Side-chain swaps in a minibinder against a Bacillota carrier domain-containing protein

The target is a carrier domain-containing protein from Bacillota.

Target sequence: MTIREAILQKIRGYQFVSAPVTGKSNLYTDLGFDSLSFVGLLFQIEEEYGITFGIMEMELCLQVDNLIAMTERKVREQDGNHD

Starting minibinder: SRTRRSLDFMRENLENIVDKIDDPKVRAELRKEFPEVVDKYADDILNAETADEAKELFKKVEDEIMALAKAKGVSQLILAMIGLVGAKINKALD

A model of the two together, with the target as the first chain:
Amino acid sequence: MTIREAILQKIRGYQFVSAPVTGKSNLYTDLGFDSLSFVGLLFQIEEEYGITFGIMEMELCLQVDNLIAMTERKVREQDGNHD
Amino acid sequence: SRTRRSLDFMRENLENIVDKIDDPKVRAELRKEFPEVVDKYADDILNAETADEAKELFKKVEDEIMALAKAKGVSQLILAMIGLVGAKINKALD
């Protein structure tokens, strides 16, 4: 399963999400996330992929495409670092 | 120590979070008040005997920071940033 598919599946798994989830969706204004559920989603992604979201990166992550792209980039950077 | 690094992490990130607050009056007030909350617990945090004790103290700091931020009417994004700082500290002390 691609990172894109996995993240979309996680977002769709939230009970309050009833609108279609697209790459253009905003988690707050389109999908009904609040501060608690947003933190939960990011933590879920961090745990699955072993990556870290910076606190100041959170605003960009409100749009689904940006969240996916940032996750893909961080995973790629992690794989290229072989200590 | 991990508790000292977590305290430094909290101080730095709270300062950065406050700087993103749009309302200049709220920003100035919280720029003063957030460090006061952290400083109130700092010695207890550094003297904590167990990881669980440190976690409880950091949670008290987070709860007071969150209450102050909510009372000032900051955005959901600001509240989420504060929450993620707390979550990362809790994980780091596992």
């Amino acid at each position: 399963m691609t990172i894109r598919e996995a993240i979309l599946q996680k977002i769709r798994g939230y009970q309050f999400v009833s609108a279609p989830v697209t790459g253009k969706s905003n988690l707050y204004t389109d999908l009904g996330f609040d501060s608690l559920s947003f933190v939960g989603l990011l933590f879920q992604i961090e745990e699955e992929y072993g990556i870290t979201f910076g606190i100041m990166e959170m605003e960009l992550c409100l749009q689904v495409d940006n969240l996916i792209a940032m996750t893909e980039r961080k995973v790629r950077e992690q794989d290229g670092n072989h200590d | 120590s991990r508790t000292r690094r977590s305290l430094d992490f909290m101080r730095e990130n709270l300062e950065n979070i406050v700087d993103k607050i749009d309302d200049p009056k709220v920003r100035a007030e919280l720029r003063k008040e957030f460090p006061e909350v952290v400083d109130k617990y700092a010695d207890d945090i550094l003297n904590a005997e167990t990881a669980d004790e440190a976690k409880e103290l950091f949670k008290k700091v987070e709860d007071e920071i969150m209450a102050l931020a909510k009372a000032k009417g900051v955005s959901q994004l600001i509240l989420a940033m504060i929450g993620l700082v707390g979550a990362k500290i809790n994980k780091a002390l596992d």

All structures and binding changes described here come from computation, and none has been observed in an experiment.

1. Leu79→Phe, in helix 4 of the binder, ranks about the same as the starting design. Leucine only grazes the target's Ser35, and the ring does no more, so the added bulk finds no surface to cover. Nearby, the binder's Gln76 loses a hydrogen bond to Ser35 at no evident cost. The starting sequence remains the working design.

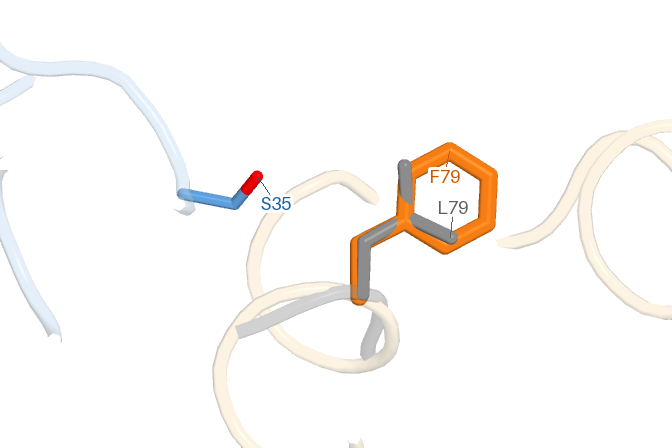
Leu79→Phe beside the target's Ser35, with the old side chain in gray, the new one in orange and target residues in blue. Here and below, any dashes link polar atoms that lie close in one sampled model; some don't hold up in repeat predictions, and the text doesn't count them.

2. Val85→Ile, further along helix 4, is predicted to be tolerated but brings no gain. Both branched side chains rest against the target's Ile55, and the extra carbon reaches no new partner. The binder's Gln76 again gives up a hydrogen bond to the target's Ser35. Val85 stays.

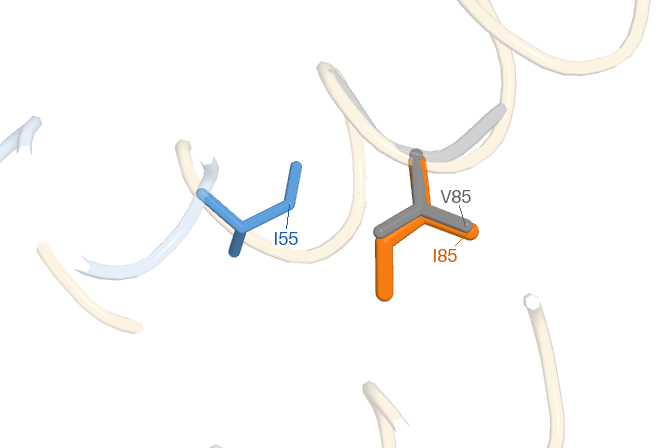
Val85→Ile next to the target's Ile55.

3. With Ala80→Leu in helix 4, the modelled interface deteriorates sharply. Alanine sits against the target's Ser35, while leucine also reaches Tyr28 and Leu62. Other contacts shift, however: the binder's Ile17 and Lys20 stop packing on the target's Ile55 and Met56, and its Gln76 loses a backbone hydrogen bond to Tyr28. The larger side chain probably props the binder out of its earlier fit, despite the new contacts. Ala80 is retained.

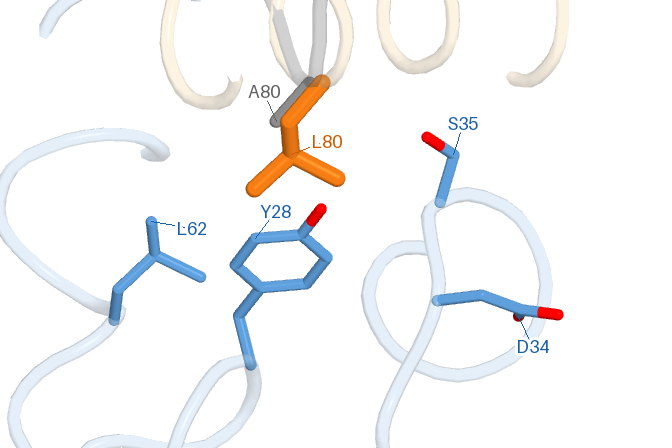
Ala80→Leu near the target's Tyr28, Asp34, Ser35 and Leu62, with the old binder overlaid on the new pose.

4. Ile17→Trp, in helix 1, ranks far worse. Isoleucine lies against the target's Ile55, whereas the tryptophan variant has no reliable predicted binding mode. The big indole may crowd the target or the binder's own helices, though there are no trustworthy contacts to check this against. The swap is dropped.

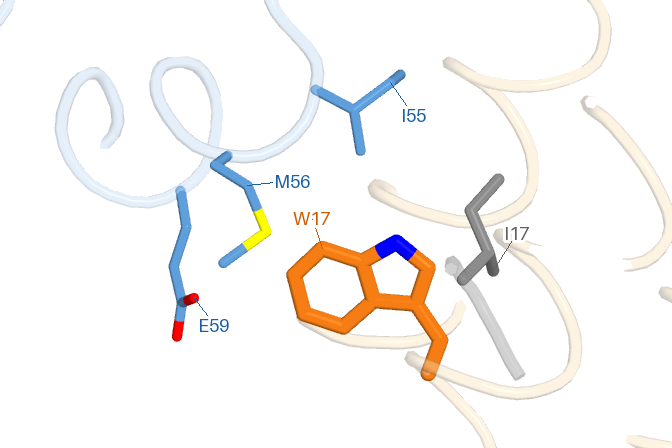
Ile17→Trp with the target's Ile55, Met56 and Glu59.

5. Leu84→Phe, in the middle of helix 4, ranks far better. Leucine touches the target's Val39, Ile55 and Met58. Phenylalanine keeps those partners and adds Leu42, Phe43 and Phe53. Together these residues form a hydrophobic pocket that leucine apparently underfills, and the ring can both bury more nonpolar surface and meet the aromatic lining. This variant becomes the working design.

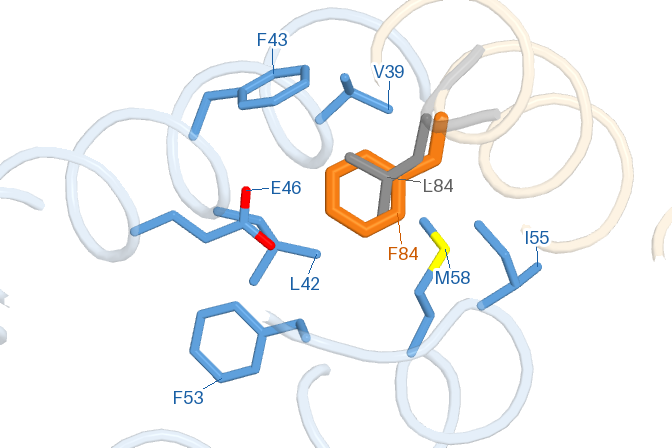
Leu84→Phe among the target's Val39, Leu42, Phe43, Phe53, Ile55 and Met58.

6. Leu77→Ile/Phe84→Asn, both in helix 4, is predicted to be very damaging. Leu77 normally lies on the target's Met58 and Glu59 and Phe84 fills the pocket, but this variant cannot be placed on the target with confidence. A small polar amide is a poor match for a greasy cavity, making Asn84 the likelier culprit, although the altered branching at 77 may contribute. Neither swap is kept.

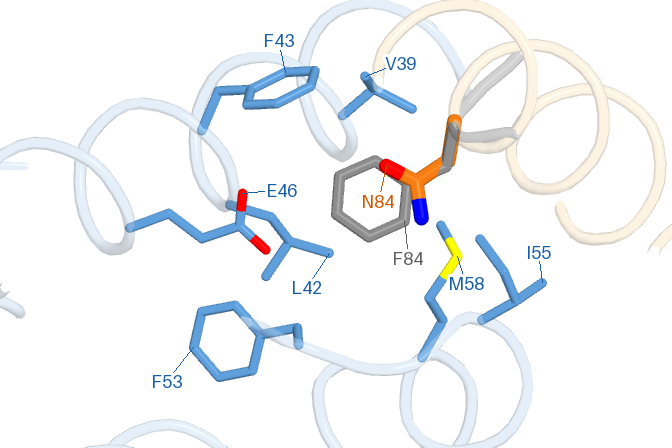
Phe84→Asn, overlaid on the earlier design's pose, with the target's Val39, Leu42, Phe43, Phe53, Ile55 and Met58.

7. Lys91→Tyr, near the end of helix 4, leaves the ranking essentially unchanged. In the starting design this lysine packs on the target's Phe43 and forms a salt bridge with Glu47, but in the working design it merely brushes Phe43. Tyrosine makes no lasting contact at all, so the position now seems peripheral. Lys91 stays.

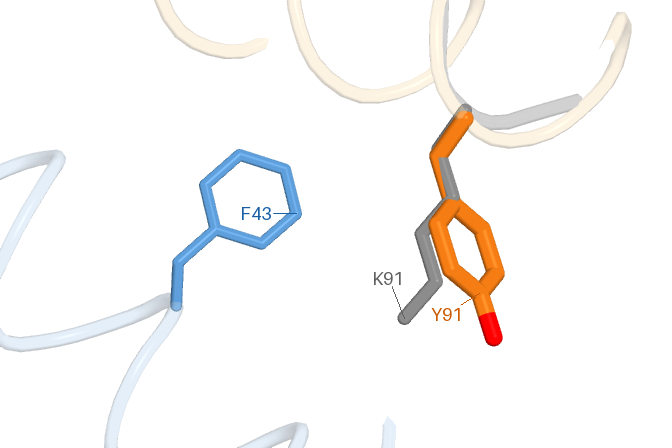
Lys91→Tyr near the target's Phe43.

8. Leu79→Glu/Gly83→Ala, a turn apart in helix 4, is expected to help. Glu79 skims the target's Ser35 just as leucine does, and Ala83 makes light contact with Val39 where glycine has no steady partner. The binder's Gln76 now packs on the target's Asp34 but loses its hydrogen bond to the Ser35 backbone. These small shifts hardly explain the gain. Alanine may steady the helix, and glutamate may suit a water-exposed edge, but their effects cannot be separated. Both enter the working design.

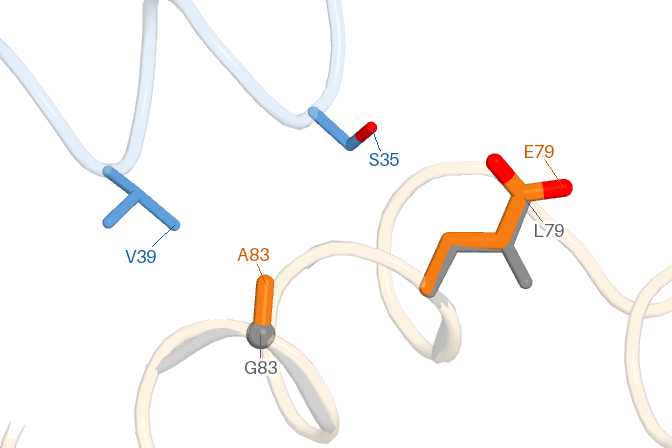
Leu79→Glu/Gly83→Ala beside the target's Ser35 and Val39.

9. Gln76→Trp/Leu77→Phe, at the start of helix 4, ranks much worse. Tryptophan keeps glutamine's contacts with the target's Tyr28 and Asp34 and spreads onto Ser35, Phe38 and Leu62, but the backbone hydrogen bond to Tyr28 disappears. Phe77 adds Leu62 to its existing partners, Met58 and Glu59. The broader coverage may fail to make up for the lost polar anchor, or the rings may crowd this end of the site. The pair is discarded.

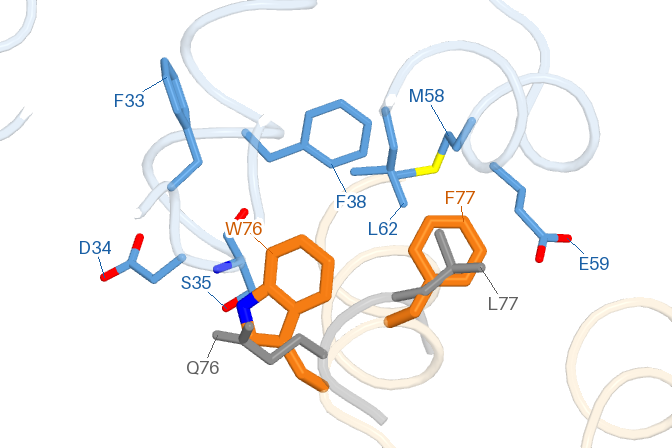
Gln76→Trp/Leu77→Phe with the target's Asp34, Ser35, Phe38, Met58, Glu59 and Leu62.

10. The modelled interface deteriorates with Ala71→Glu/Phe84→Leu. Position 71, in helix 3, has no steady contact with the target as either residue. Leu84 still touches the target's Phe43, Ile55 and Met58 but lets go of Val39, Leu42 and Phe53. Since this reverses the swap in variant 5, the emptier pocket is the probable cause, and Glu71's own effect is unknown. The working design stands.

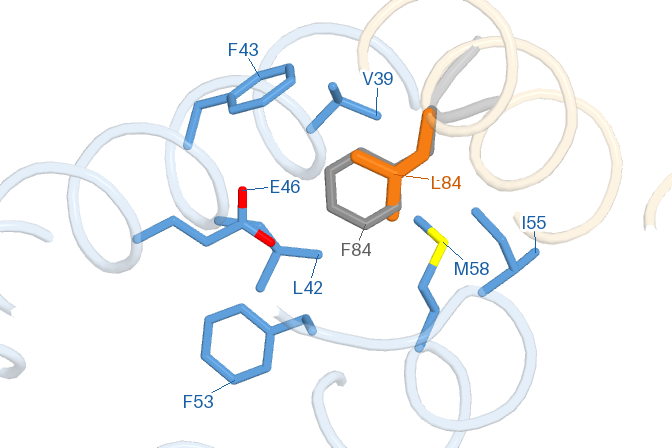
Phe84→Leu with the target's Val39, Leu42, Phe43, Phe53, Ile55 and Met58.

11. Gln76→Ala/Leu77→Phe is expected to hurt badly. Ala76 only brushes the target's Tyr28 and Ser35, losing the hydrogen bond to Tyr28 and the packing on Asp34. Phe77 again extends to Leu62, and the binder's Lys88 and Lys91 settle on the target's Phe43. This variant and variant 9 both remove Gln76 and both install Phe77, so either change could be responsible. Neither is carried forward.

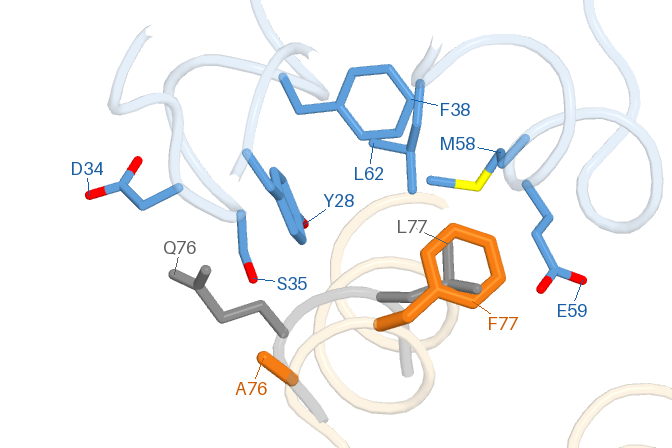
Gln76→Ala/Leu77→Phe with the target's Tyr28, Asp34, Ser35, Met58, Glu59 and Leu62.

12. Ile17→Leu/Phe84→Leu ranks far below the working design. The binder adopts a different pose, in which Leu17 in helix 1 has no steady partner and Leu84 meets only the target's Val39 and Phe43. Both positions have thus left the target's Ile55. The drop exceeds that of variant 10, which also has Leu84, hinting that isoleucine's shape at 17 helps hold the binder in place. Both swaps are set aside.

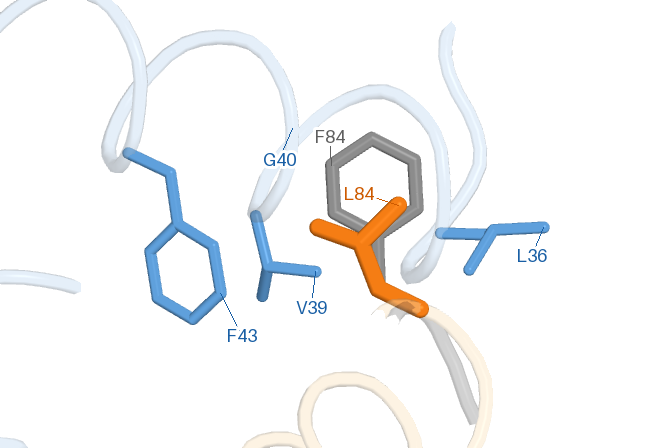
Phe84→Leu near the target's Leu36, Val39, Gly40 and Phe43, with the old binder overlaid on the new pose.

13. Val85→Leu makes no appreciable difference to the ranking. Valine packs against the target's Ile55, and leucine touches it only lightly. Taken with variant 2, this suggests that the position accepts several aliphatic shapes without rewarding extra size. Val85 remains.

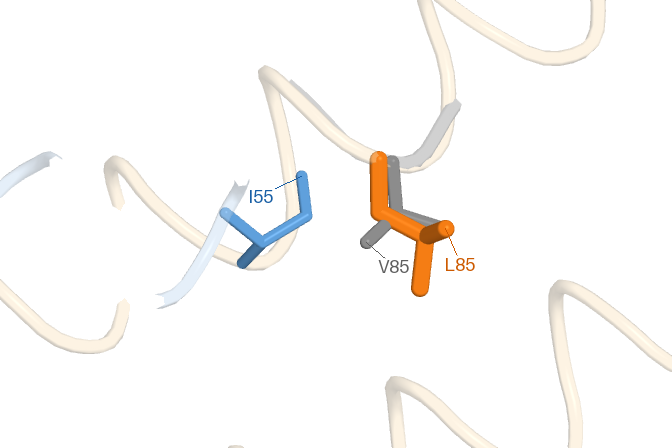
Val85→Leu next to the target's Ile55.

14. Phe84→Ile is predicted to be strongly damaging. Isoleucine holds on to the target's Val39, Phe43, Ile55 and Met58 but falls short of Leu42 and Phe53. The binder's Gln76 regains its hydrogen bond to the target's Ser35 backbone, which does not rescue the variant. Hydrophobicity alone seems insufficient, as this short, branched side chain lacks the ring's reach. Phe84 is kept.

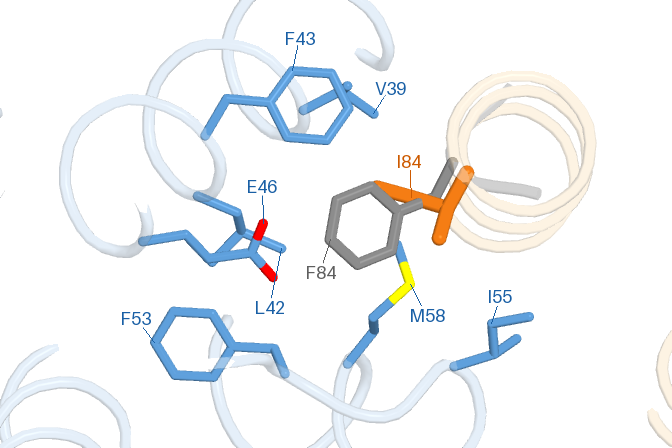
Phe84→Ile among the target's Val39, Leu42, Phe43, Phe53, Ile55 and Met58.

15. With Phe84→Asp, the modelled interface deteriorates severely. Aspartate touches only the target's Phe43, and its neighbors come loose too: the binder's Val85 and Lys88 no longer pack on the target's Ile55, nor its Ala87 on Phe43. Burying a carboxylate among nonpolar residues is costly, which probably explains why this stretch of helix loses its seating. The swap is rejected.

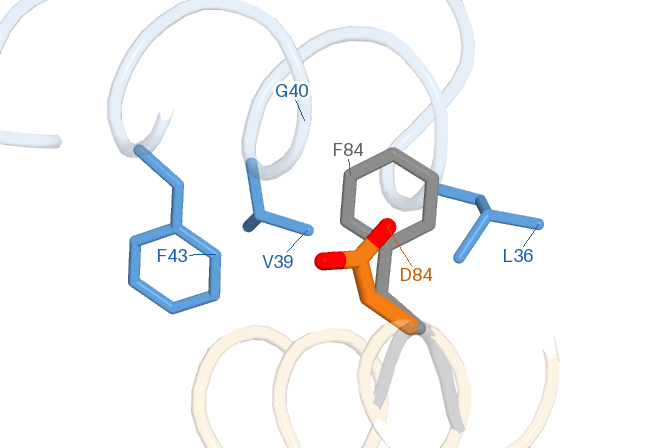
Phe84→Asp near the target's Leu36, Val39, Gly40 and Phe43, with the old binder overlaid on the new pose.

16. Glu56→Ala, in the binder's helix 3, ranks level with the working design. Neither side chain makes steady contact with the target, so removing this charge has little bearing on the predicted interface. Glu56 stays.

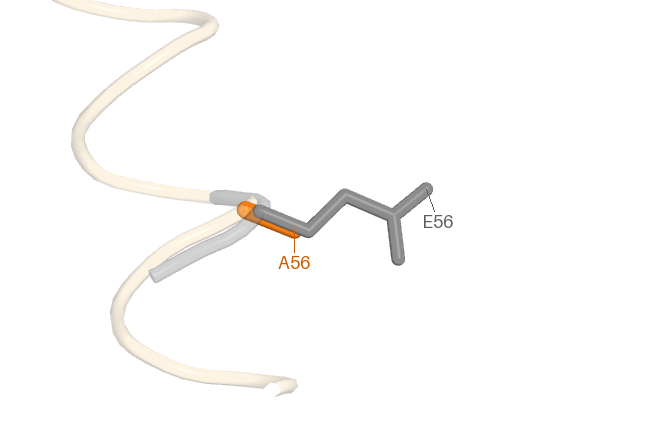
Glu56→Ala, with no target residue close enough to be drawn.

17. Leu77→Arg/Phe84→Trp ranks far worse. The packing of Leu77 on the target's Met58 and Glu59, and of Phe84 in the pocket, gives way to a complex with no dependable predicted arrangement. Arginine could in principle pair with Glu59, but nothing here supports that. Tryptophan may be too large for the pocket, or the charge at 77 may be disruptive, and the variant cannot distinguish these. Both are dropped.

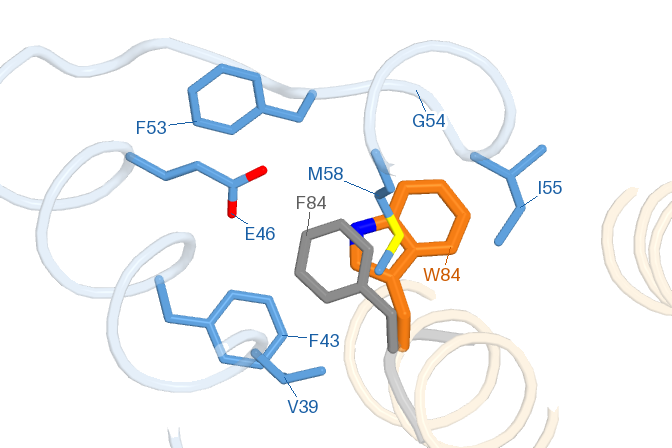
Phe84→Trp with the target's Val39, Phe43, Glu46, Phe53, Ile55 and Met58.

18. Asn16→Phe/Phe84→Leu is expected to hurt. In helix 1, Phe16 keeps asparagine's contact with the target's Met56 and adds Ile55. Meanwhile Leu84 loses the target's Leu42 and Phe53, and the binder's Lys88 slips off Ile55. Whatever the ring at 16 contributes, it apparently cannot replace a ring in the pocket. The working design is unchanged.

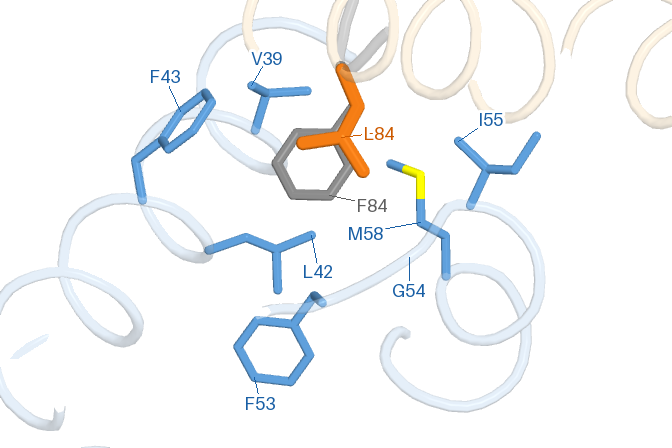
Phe84→Leu with the target's Val39, Leu42, Phe43, Phe53, Ile55 and Met58.

The best design overall is variant 8, which carries Leu79→Glu/Gly83→Ala/Leu84→Phe. It ranks far better than the start, and its interface is predicted with confidence.

Final minibinder: SRTRRSLDFMRENLENIVDKIDDPKVRAELRKEFPEVVDKYADDILNAETADEAKELFKKVEDEIMALAKAKGVSQLIEAMIAFVGAKINKALD

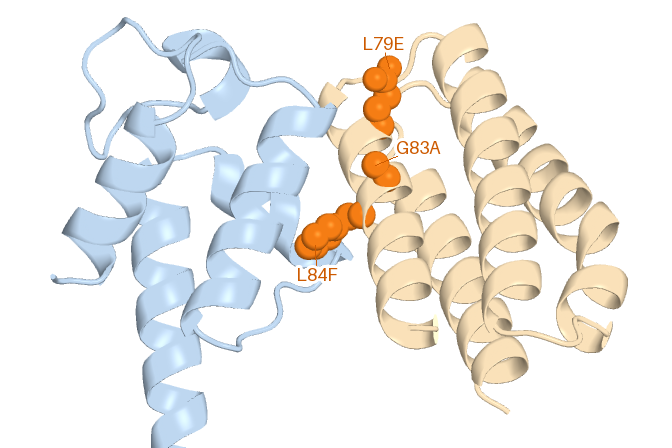
The final complex, with the target in pale blue, the binder in pale orange and the side chains that differ from the start as orange spheres.

Above all, the predictions favor phenylalanine at binder position 84, filling the target pocket formed by Val39, Leu42, Phe43, Phe53, Ile55 and Met58. Leucine and isoleucine reach less of it, and aspartate largely abandons it. Asparagine and tryptophan also fare badly, though each is tested only alongside a swap at 77.

Around that anchor, the favored design covers the target's Ile55 and Met56 with nonpolar side chains from helices 1 and 4, notably Ile17, Met81 and an aliphatic residue at 85. Charged partners line the rim, with the binder's Lys20 pairing with the target's Glu59 and its Lys88 with Glu46, although neither lysine is itself varied. Near the target's Tyr28 and Ser35, the predictions favor a small residue at 80 and keeping Gln76 and Leu77 together. Glu79 and Ala83 are favored as a pair, while the swaps at 56 and 91 make little difference.

The things to avoid are a smaller or charged side chain at 84, leucine's extra bulk at 80, tryptophan at 17, and replacing Gln76 while putting a ring at 77. Touching more of this target is not enough in itself: added size pays off most clearly where a hydrophobic pocket has room for it.